Student: The target is argininosuccinate lyase from Ignavibacteria bacterium: MKKAFYLAVFAVLFFAASQEVSAQAAQDFTLVNQTGVSIYQLHVSPSDTKMWGDDVLASGVLNSGTQTGIVFSPANEVCLYDIKVTDKDGSSLYWTGVDLCKYAEITLYYDFDKAEGTATFK

The starting nanobody is: QVQLQESGGGLVQAGGSLRLSCAASGSISSLNIVGWYRQAPGKQRELVAHSYSDGSTDYADSVKGRFTISRDNAKNTVYLQMNSLKPEDTAVYYCNAVRRISPNSGIEYWGQGTQVTVSS

Here is the predicted structure of the unmutated complex.
Amino acid sequence: MKKAFYLAVFAVLFFAASQEVSAQAAQDFTLVNQTGVSIYQLHVSPSDTKMWGDDVLASGVLNSGTQTGIVFSPANEVCLYDIKVTDKDGSSLYWTGVDLCKYAEITLYYDFDKAEGTATFK
Amino acid sequence: QVQLQESGGGLVQAGGSLRLSCAASGSISSLNIVGWYRQAPGKQRELVAHSYSDGSTDYADSVKGRFTISRDNAKNTVYLQMNSLKPEDTAVYYCNAVRRISPNSGIEYWGQGTQVTVSS
């Protein structure tokens, strides 16, 4: 049964392929702080959860003019995330529905005259 | 930068009333959502009321019919009228505001809180 033997070989290859590291690097991103203030909290949560998770920076601070890598746990299929950064006074900038499977670098800006935050996604 | 400052908290007997005020350092007409949250000791902060720029409001079930949120854009002030107060309304009350920059982004502001204590 040549077709049955070929099918068994294909099934083994499919199992081996499913063990490859999936899209962990796809959701990983660099956050670049160009706002002019330090970021004391960073929240990154799937857009469909309606809740913010824990502060990803923990006790760390992301100073203006610096950057950090955000690394995700085991790969998943979720691409859309909400992102919130909070300063020392408790004020936050947020973006919803960010496709972290498409973008790997997020740069944050803040215009103090207009009181507006903006971001670029690459 | 918008700064929010609450006032009007204090001690009140059950069944009484208080009016909280939240003064904003900038125009509240640009704030898409203004609201009140509260946090009792040992509990998570919870929504009390939202006022949206389109005039609609939302209330937590526990305060519906007793509390009323309102805006005064000319005074850059948000109010929370609290009637028929109960001991379980005891909490620190926080003013909150959101300015939407785009459908998918914005800025959130918090006040420092005002204590409301309802004695039995």

Tutor: Every structure and change in binding here is computed rather than measured.

Student: What does p.Ser105Val do, numbering sequentially along each chain?

Tutor: Binder Ser105, in CDR3, rests against target Trp95. Predicted affinity falls sharply, and the nanobody has no reliable placement. Valine's branched side chain may fit poorly there.

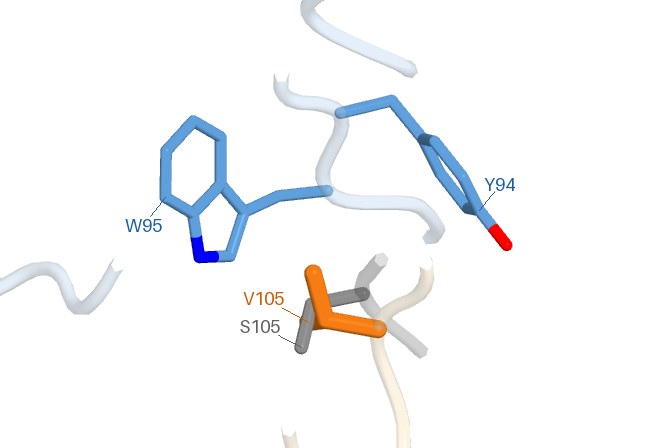
Here p.Ser105Val is shown by target Tyr94 and Trp95, with the old side chain gray, the new orange and the target blue. Each close-up shows one of several predicted models, with close polar atoms joined by dashes; the text follows the consensus of the predictions, so the two can differ.

Student: And p.Ser105Val + p.Tyr109Phe?

Tutor: Besides that serine, this changes binder Tyr109, which grazes target Ser91. The variant comes out far behind in the prediction, with no settled pose. Removing the tyrosine hydroxyl does not rescue the valine.

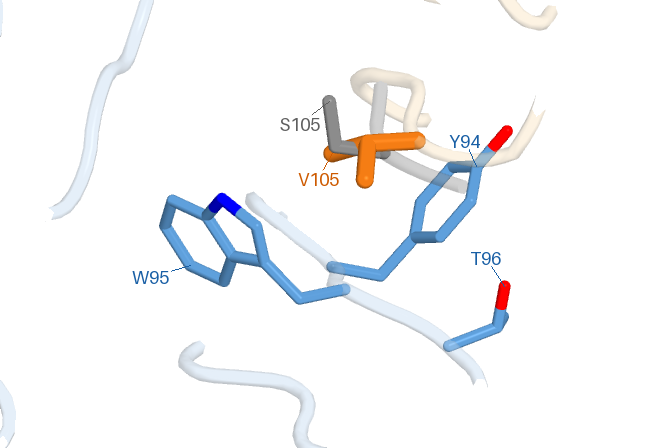
The p.Ser105Val substitution is overlaid near target Tyr94, Trp95 and Thr96.

Student: What about p.Arg99Lys + p.Ser105Val?

Tutor: Binder Arg99 hydrogen-bonds to the backbone of target Ala115, while Ser105 meets target Trp95. By the model, binding is much less likely. No dependable pose emerges, and the valine alone could account for that.

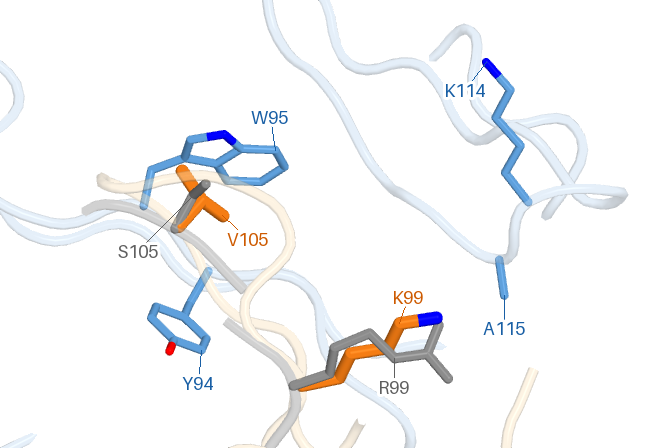
Target Tyr94, Trp95, Lys114 and Ala115 accompany an overlay of p.Arg99Lys + p.Ser105Val.

Student: How does p.Ile107Gly + p.Tyr109Phe fare?

Tutor: Binder Ile107 leans on target Leu93, and Tyr109 skims target Ser91. Predicted affinity rises greatly, making this the parent. The pose shifts: Gly107 only brushes target Ser92, Leu93 and Tyr94, while Phe109 nestles against target Ser91, Leu93 and Tyr110. Binder Ile101 reaches target Gly117, and the binder's Trp110 backbone hydrogen-bonds to target Ser91. Binder Val98 loses target Tyr94, and Arg99 its bond to target Ala115. Glycine may make room for phenylalanine to cover a hydrophobic patch, though neither substitution can be credited alone.

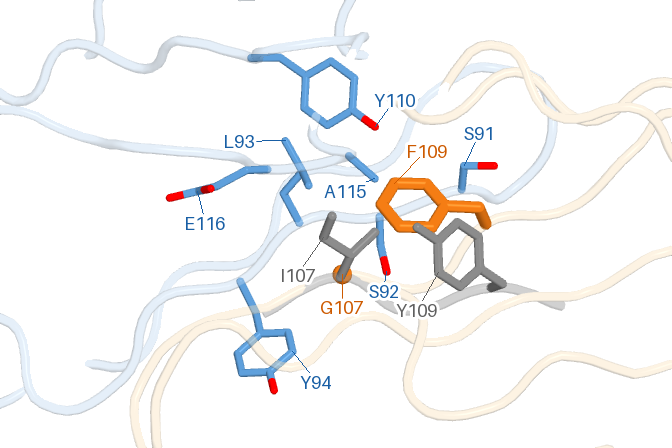
The p.Ile107Gly + p.Tyr109Phe pair appears with target Ser91, Leu93, Tyr94 and Tyr110.

Student: What happens with p.Ser27His + p.Glu108Thr?

Tutor: Binder Ser27, in CDR1, and Glu108 form backbone-to-backbone hydrogen bonds with target Asp113 and Ser92, respectively. The variant trails far behind in the prediction. Thr108 keeps its bond, but His27 has no lasting contact. Losing that CDR1 anchor may matter, as may losing the glutamate's charge.

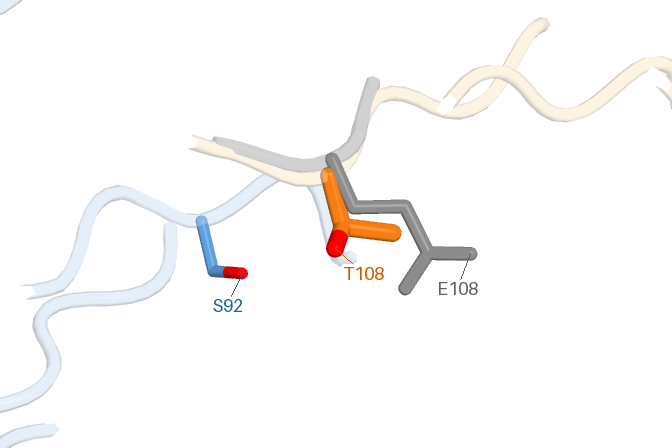
Target Ser92 is drawn beside p.Glu108Thr.

Student: And p.Ser105Val + p.Gly106Leu?

Tutor: Binder Ser105 still meets target Trp95, and Gly106 pairs backbones with target Tyr94. Predicted affinity drops steeply, leaving no trustworthy pose. Beyond the valine's effect, leucine may disturb a backbone shape that glycine adopts easily.

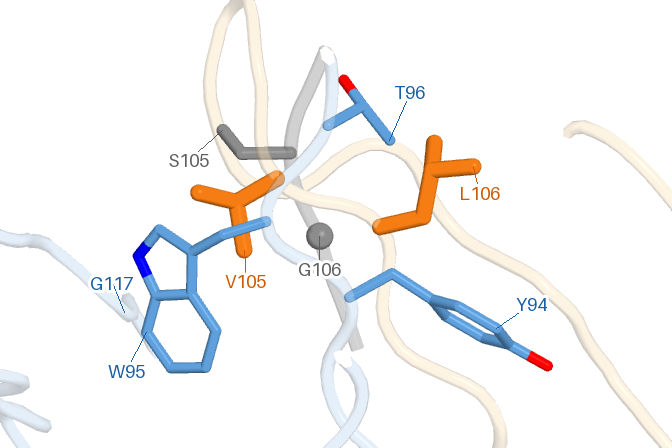
This view shows p.Ser105Val + p.Gly106Leu with target Tyr94, Trp95, Thr96 and Gly117.

Student: What of p.Ile101Ser + p.Gly106Ile?

Tutor: Binder Ile101 lies against target Glu116 and Gly117, and Gly106 bonds to target Tyr94. The model finds binding far less likely and cannot place the nanobody confidently. Lost packing at 101 or crowding at 106 could be responsible.

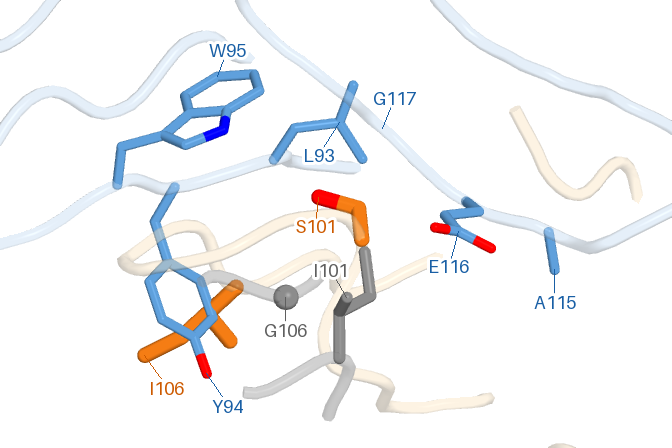
An overlay shows p.Ile101Ser + p.Gly106Ile near target Tyr94, Trp95, Glu116 and Gly117.

Student: How about p.Gly26Arg + p.Gly106Leu?

Tutor: Binder Gly26 lightly touches target Phe112 and Asp113, while Gly106 holds target Tyr94's backbone. This comes out far behind in the prediction, without a clear pose. Bulk at 106 is again a suspect, but always alongside another substitution.

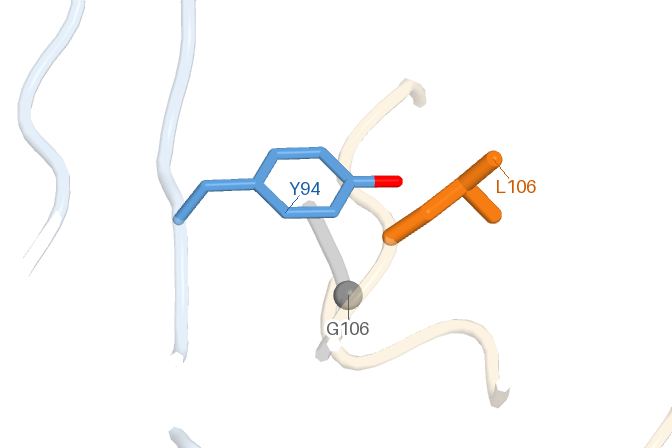
The p.Gly106Leu substitution is overlaid beside target Tyr94.

Student: What does p.Ser30Asn change?

Tutor: Binder Ser30, in CDR1, just reaches target Lys114. Predicted affinity is essentially unchanged, so the parent stays. Asn30 hydrogen-bonds to that lysine's backbone, perhaps merely replacing bonds to water.

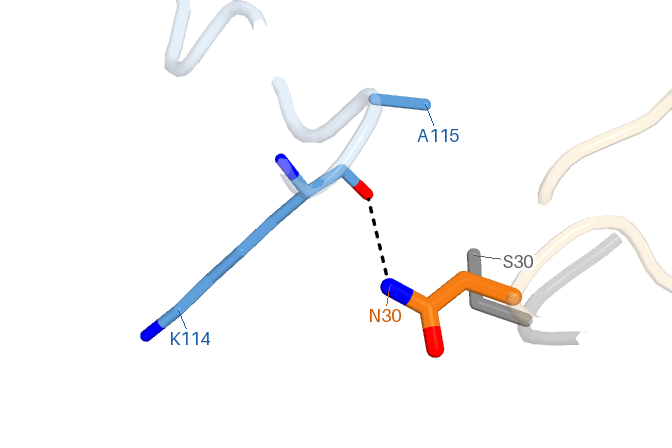
Target Lys114 and Ala115 are shown with p.Ser30Asn.

Student: And p.Gly107Phe?

Tutor: Binder Gly107 brushes target Ser92, Leu93 and Tyr94. The variant is much less likely to bind, by the model. Phe107 presses on target Leu93 and Tyr110, and the pose shifts. Binder Val98 regains target Tyr94, and Glu108 forms a salt bridge with target Lys84. However, binder Phe109 loses target Leu93, and target Glu116 loses both its salt bridge with binder Arg99 and its packing with binder Ile101. The new ring probably competes with Phe109 for one patch.

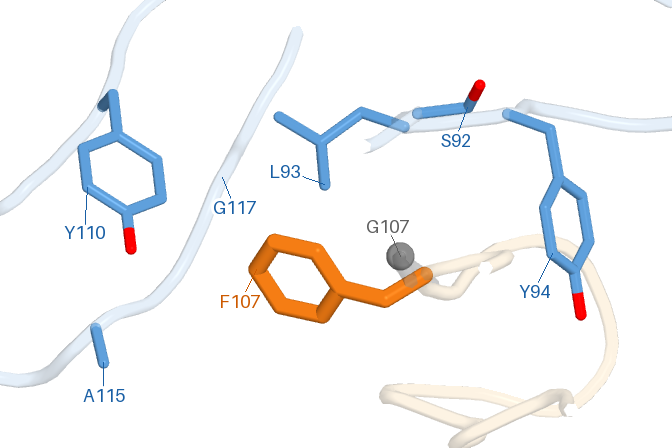
The p.Gly107Phe substitution appears among target Ser92, Leu93, Tyr94 and Tyr110.

Student: What follows from p.Ile101Val?

Tutor: Binder Ile101 sits against target Glu116 and Gly117. Predicted affinity rises, and this becomes the parent. Val101 keeps the Glu116 contact, while binder Arg99 gains a hydrogen bond to target Lys114's backbone. Trimming one carbon may help the loop settle.

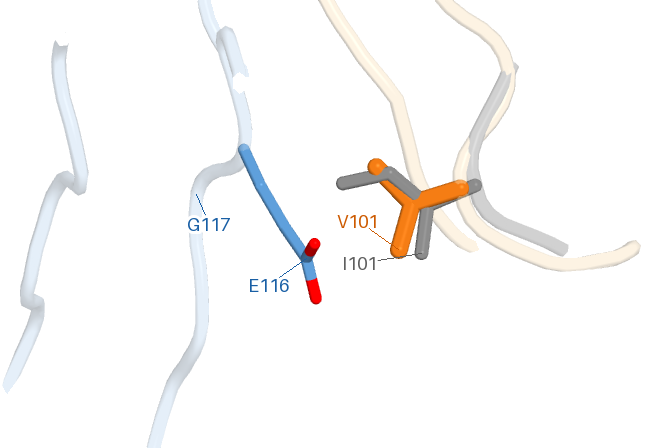
Target Glu116 and Gly117 are drawn with p.Ile101Val.

Student: And p.Arg100Glu + p.Val101Ala?

Tutor: Binder Arg100 grazes target Tyr94, and Val101 contacts target Glu116. Predicted affinity falls a long way, with no reliable pose. Glutamate might be repelled by the target's acidic residues, or alanine might be too small to pack.

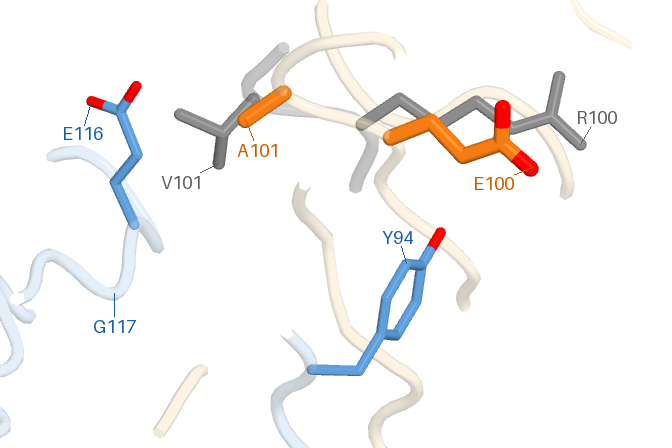
This close-up shows p.Arg100Glu + p.Val101Ala with target Tyr94, Glu116 and Gly117.

Student: How does p.Arg99Lys + p.Arg100Tyr compare?

Tutor: Binder Arg99 bonds to target Lys114's backbone and pairs with target Glu116, while Arg100 skims target Tyr94. The prediction is about level, and the parent is kept. Lys99 loses the backbone bond but lies against Glu116 and retains the salt bridge; Tyr100 still only skims Tyr94. Positive charge at 99 may matter more than its exact shape.

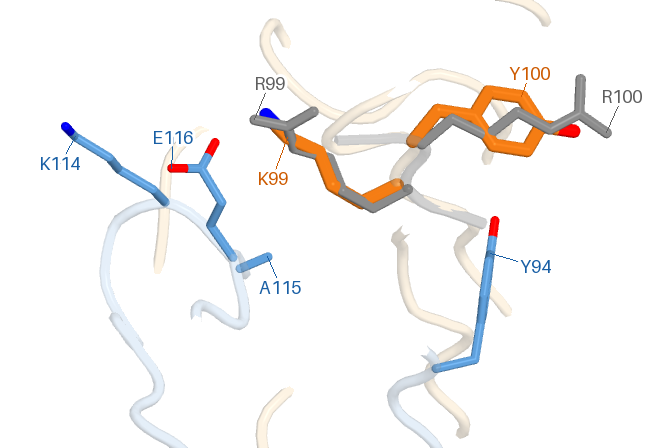
Target Tyr94, Lys114, Ala115 and Glu116 accompany p.Arg99Lys + p.Arg100Tyr.

Student: What about p.Ser30Met + p.Val101Gly?

Tutor: Binder Ser30 has slight contact with target Lys114, and Val101 rests on target Glu116. Binding becomes far less likely by the model, and the placement is uncertain. Glycine may remove packing and loosen the loop, though methionine could contribute.

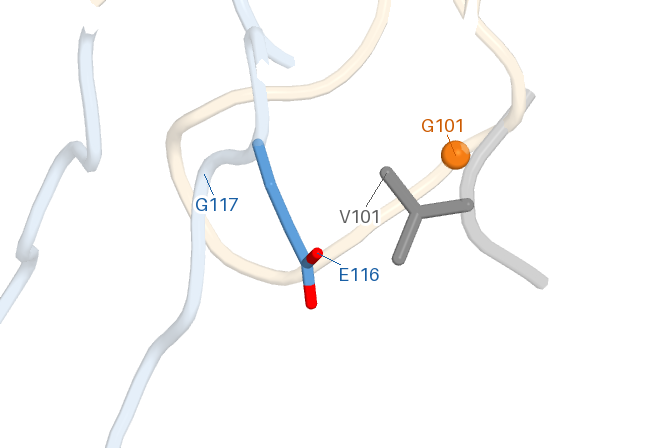
The p.Val101Gly substitution is overlaid by target Glu116 and Gly117.

Student: And p.Ser105Val alone, on this parent?

Tutor: Binder Ser105 lies against target Trp95. The variant lands far behind in the prediction. Val105 still meets that tryptophan, so the contacts do not explain the loss.

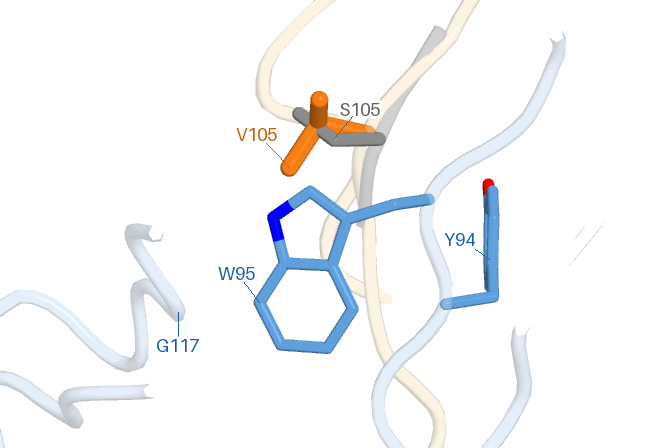
Target Tyr94, Trp95 and Gly117 are shown around p.Ser105Val.

Student: What does p.Leu31Ile do?

Tutor: Binder Leu31, in CDR1, brushes target Ala115. Predicted affinity falls heavily. Ile31 makes no steady contact, binder Gln1 leaves target Phe112, and binder Gln3 and Arg99 lose hydrogen bonds to target Tyr110 and Lys114, respectively. Branching nearer the backbone may unsettle this side of the interface.

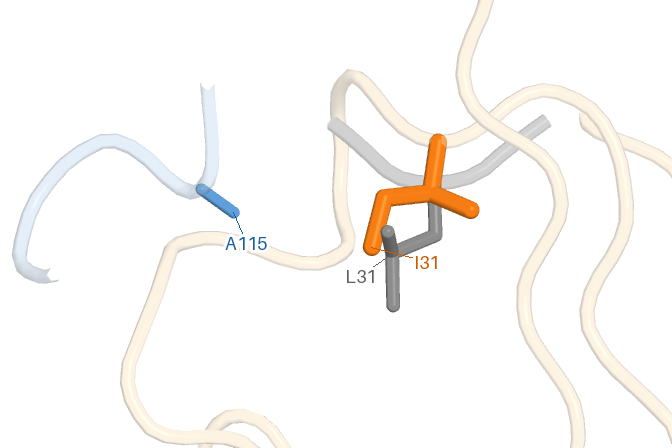
The p.Leu31Ile substitution appears beside target Ala115.

Student: How about p.Ser105Asp + p.Glu108Asp?

Tutor: Binder Ser105 touches target Trp95, and Glu108 pairs backbones with target Ser92. The model makes binding much less likely and offers no firm pose. A charge against tryptophan could be costly, but the two effects cannot be separated.

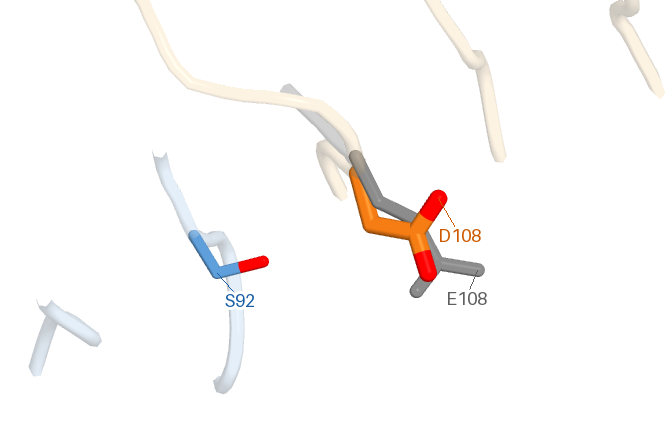
An overlay shows p.Glu108Asp with target Ser92.

Student: And p.Leu31Phe + p.Arg100Lys?

Tutor: Binder Leu31 and Arg100 lightly touch target Ala115 and Tyr94, respectively. This variant comes out ahead in the prediction and becomes the parent. Phe31 and binder Gln3 now pack against target Ala115, although binder Ser27 loses its backbone bond to target Asp113. Lys100 remains peripheral. The ring plausibly fills space better, but its effect is not isolated.

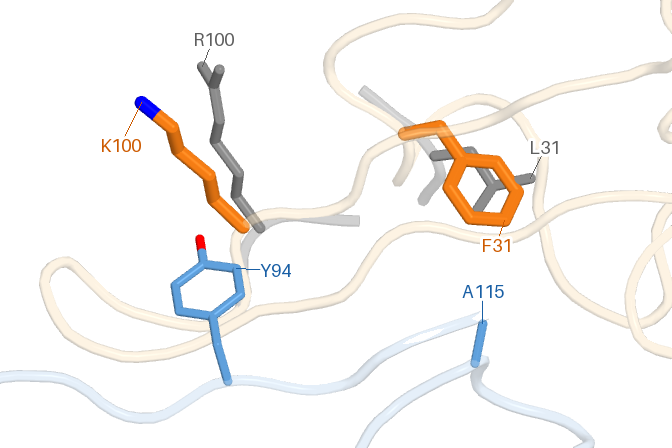
Target Tyr94 and Ala115 are drawn with p.Leu31Phe + p.Arg100Lys.

Student: Which design is best overall?

Tutor: That last parent, carrying p.Leu31Phe + p.Arg100Lys + p.Ile101Val + p.Ile107Gly + p.Tyr109Phe. Its predicted affinity is far above the start's, and its interface is modelled with confidence.

Its sequence is: QVQLQESGGGLVQAGGSLRLSCAASGSISSFNIVGWYRQAPGKQRELVAHSYSDGSTDYADSVKGRFTISRDNAKNTVYLQMNSLKPEDTAVYYCNAVRKVSPNSGGEFWGQGTQVTVSS

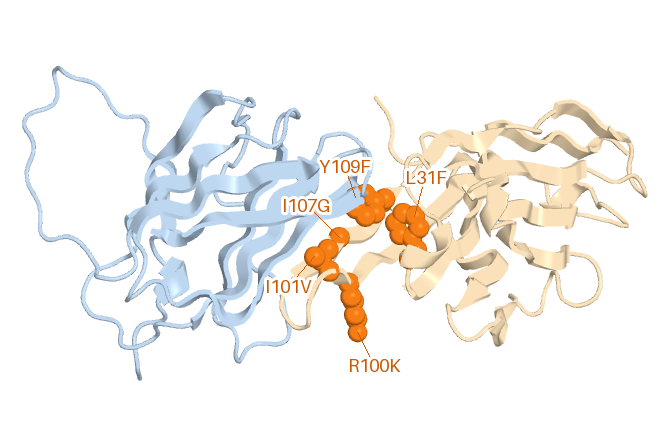
The whole complex shows the target in pale blue and the binder in pale orange, with substituted side chains as orange spheres.

Student: So what does this target want from a binder?

Tutor: The predictions favor a CDR3 running along the target's strand, with binder Asn104, Gly106 and Glu108 pairing backbones with target Thr96, Tyr94 and Ser92, and binder Trp110 bonding to target Ser91. They favor small residues along that stretch, serine at 105 and glycine at 106 and 107, with Phe109 covering target Leu93, Tyr110 and Ala115.

Near target Glu116, the binder does best with a positive charge at 99 and valine at 101. Binder Phe31 covers target Ala115, while framework Gln1 and Gln3 hold target Phe112 and Tyr110.

The predictions argue most directly against valine at binder position 105, phenylalanine at 107 beside Phe109, and isoleucine at 31. Bulk at 106, anything smaller than valine at 101, and acidic residues at 100 or 105 also look unfavorable, though that evidence comes only from paired substitutions.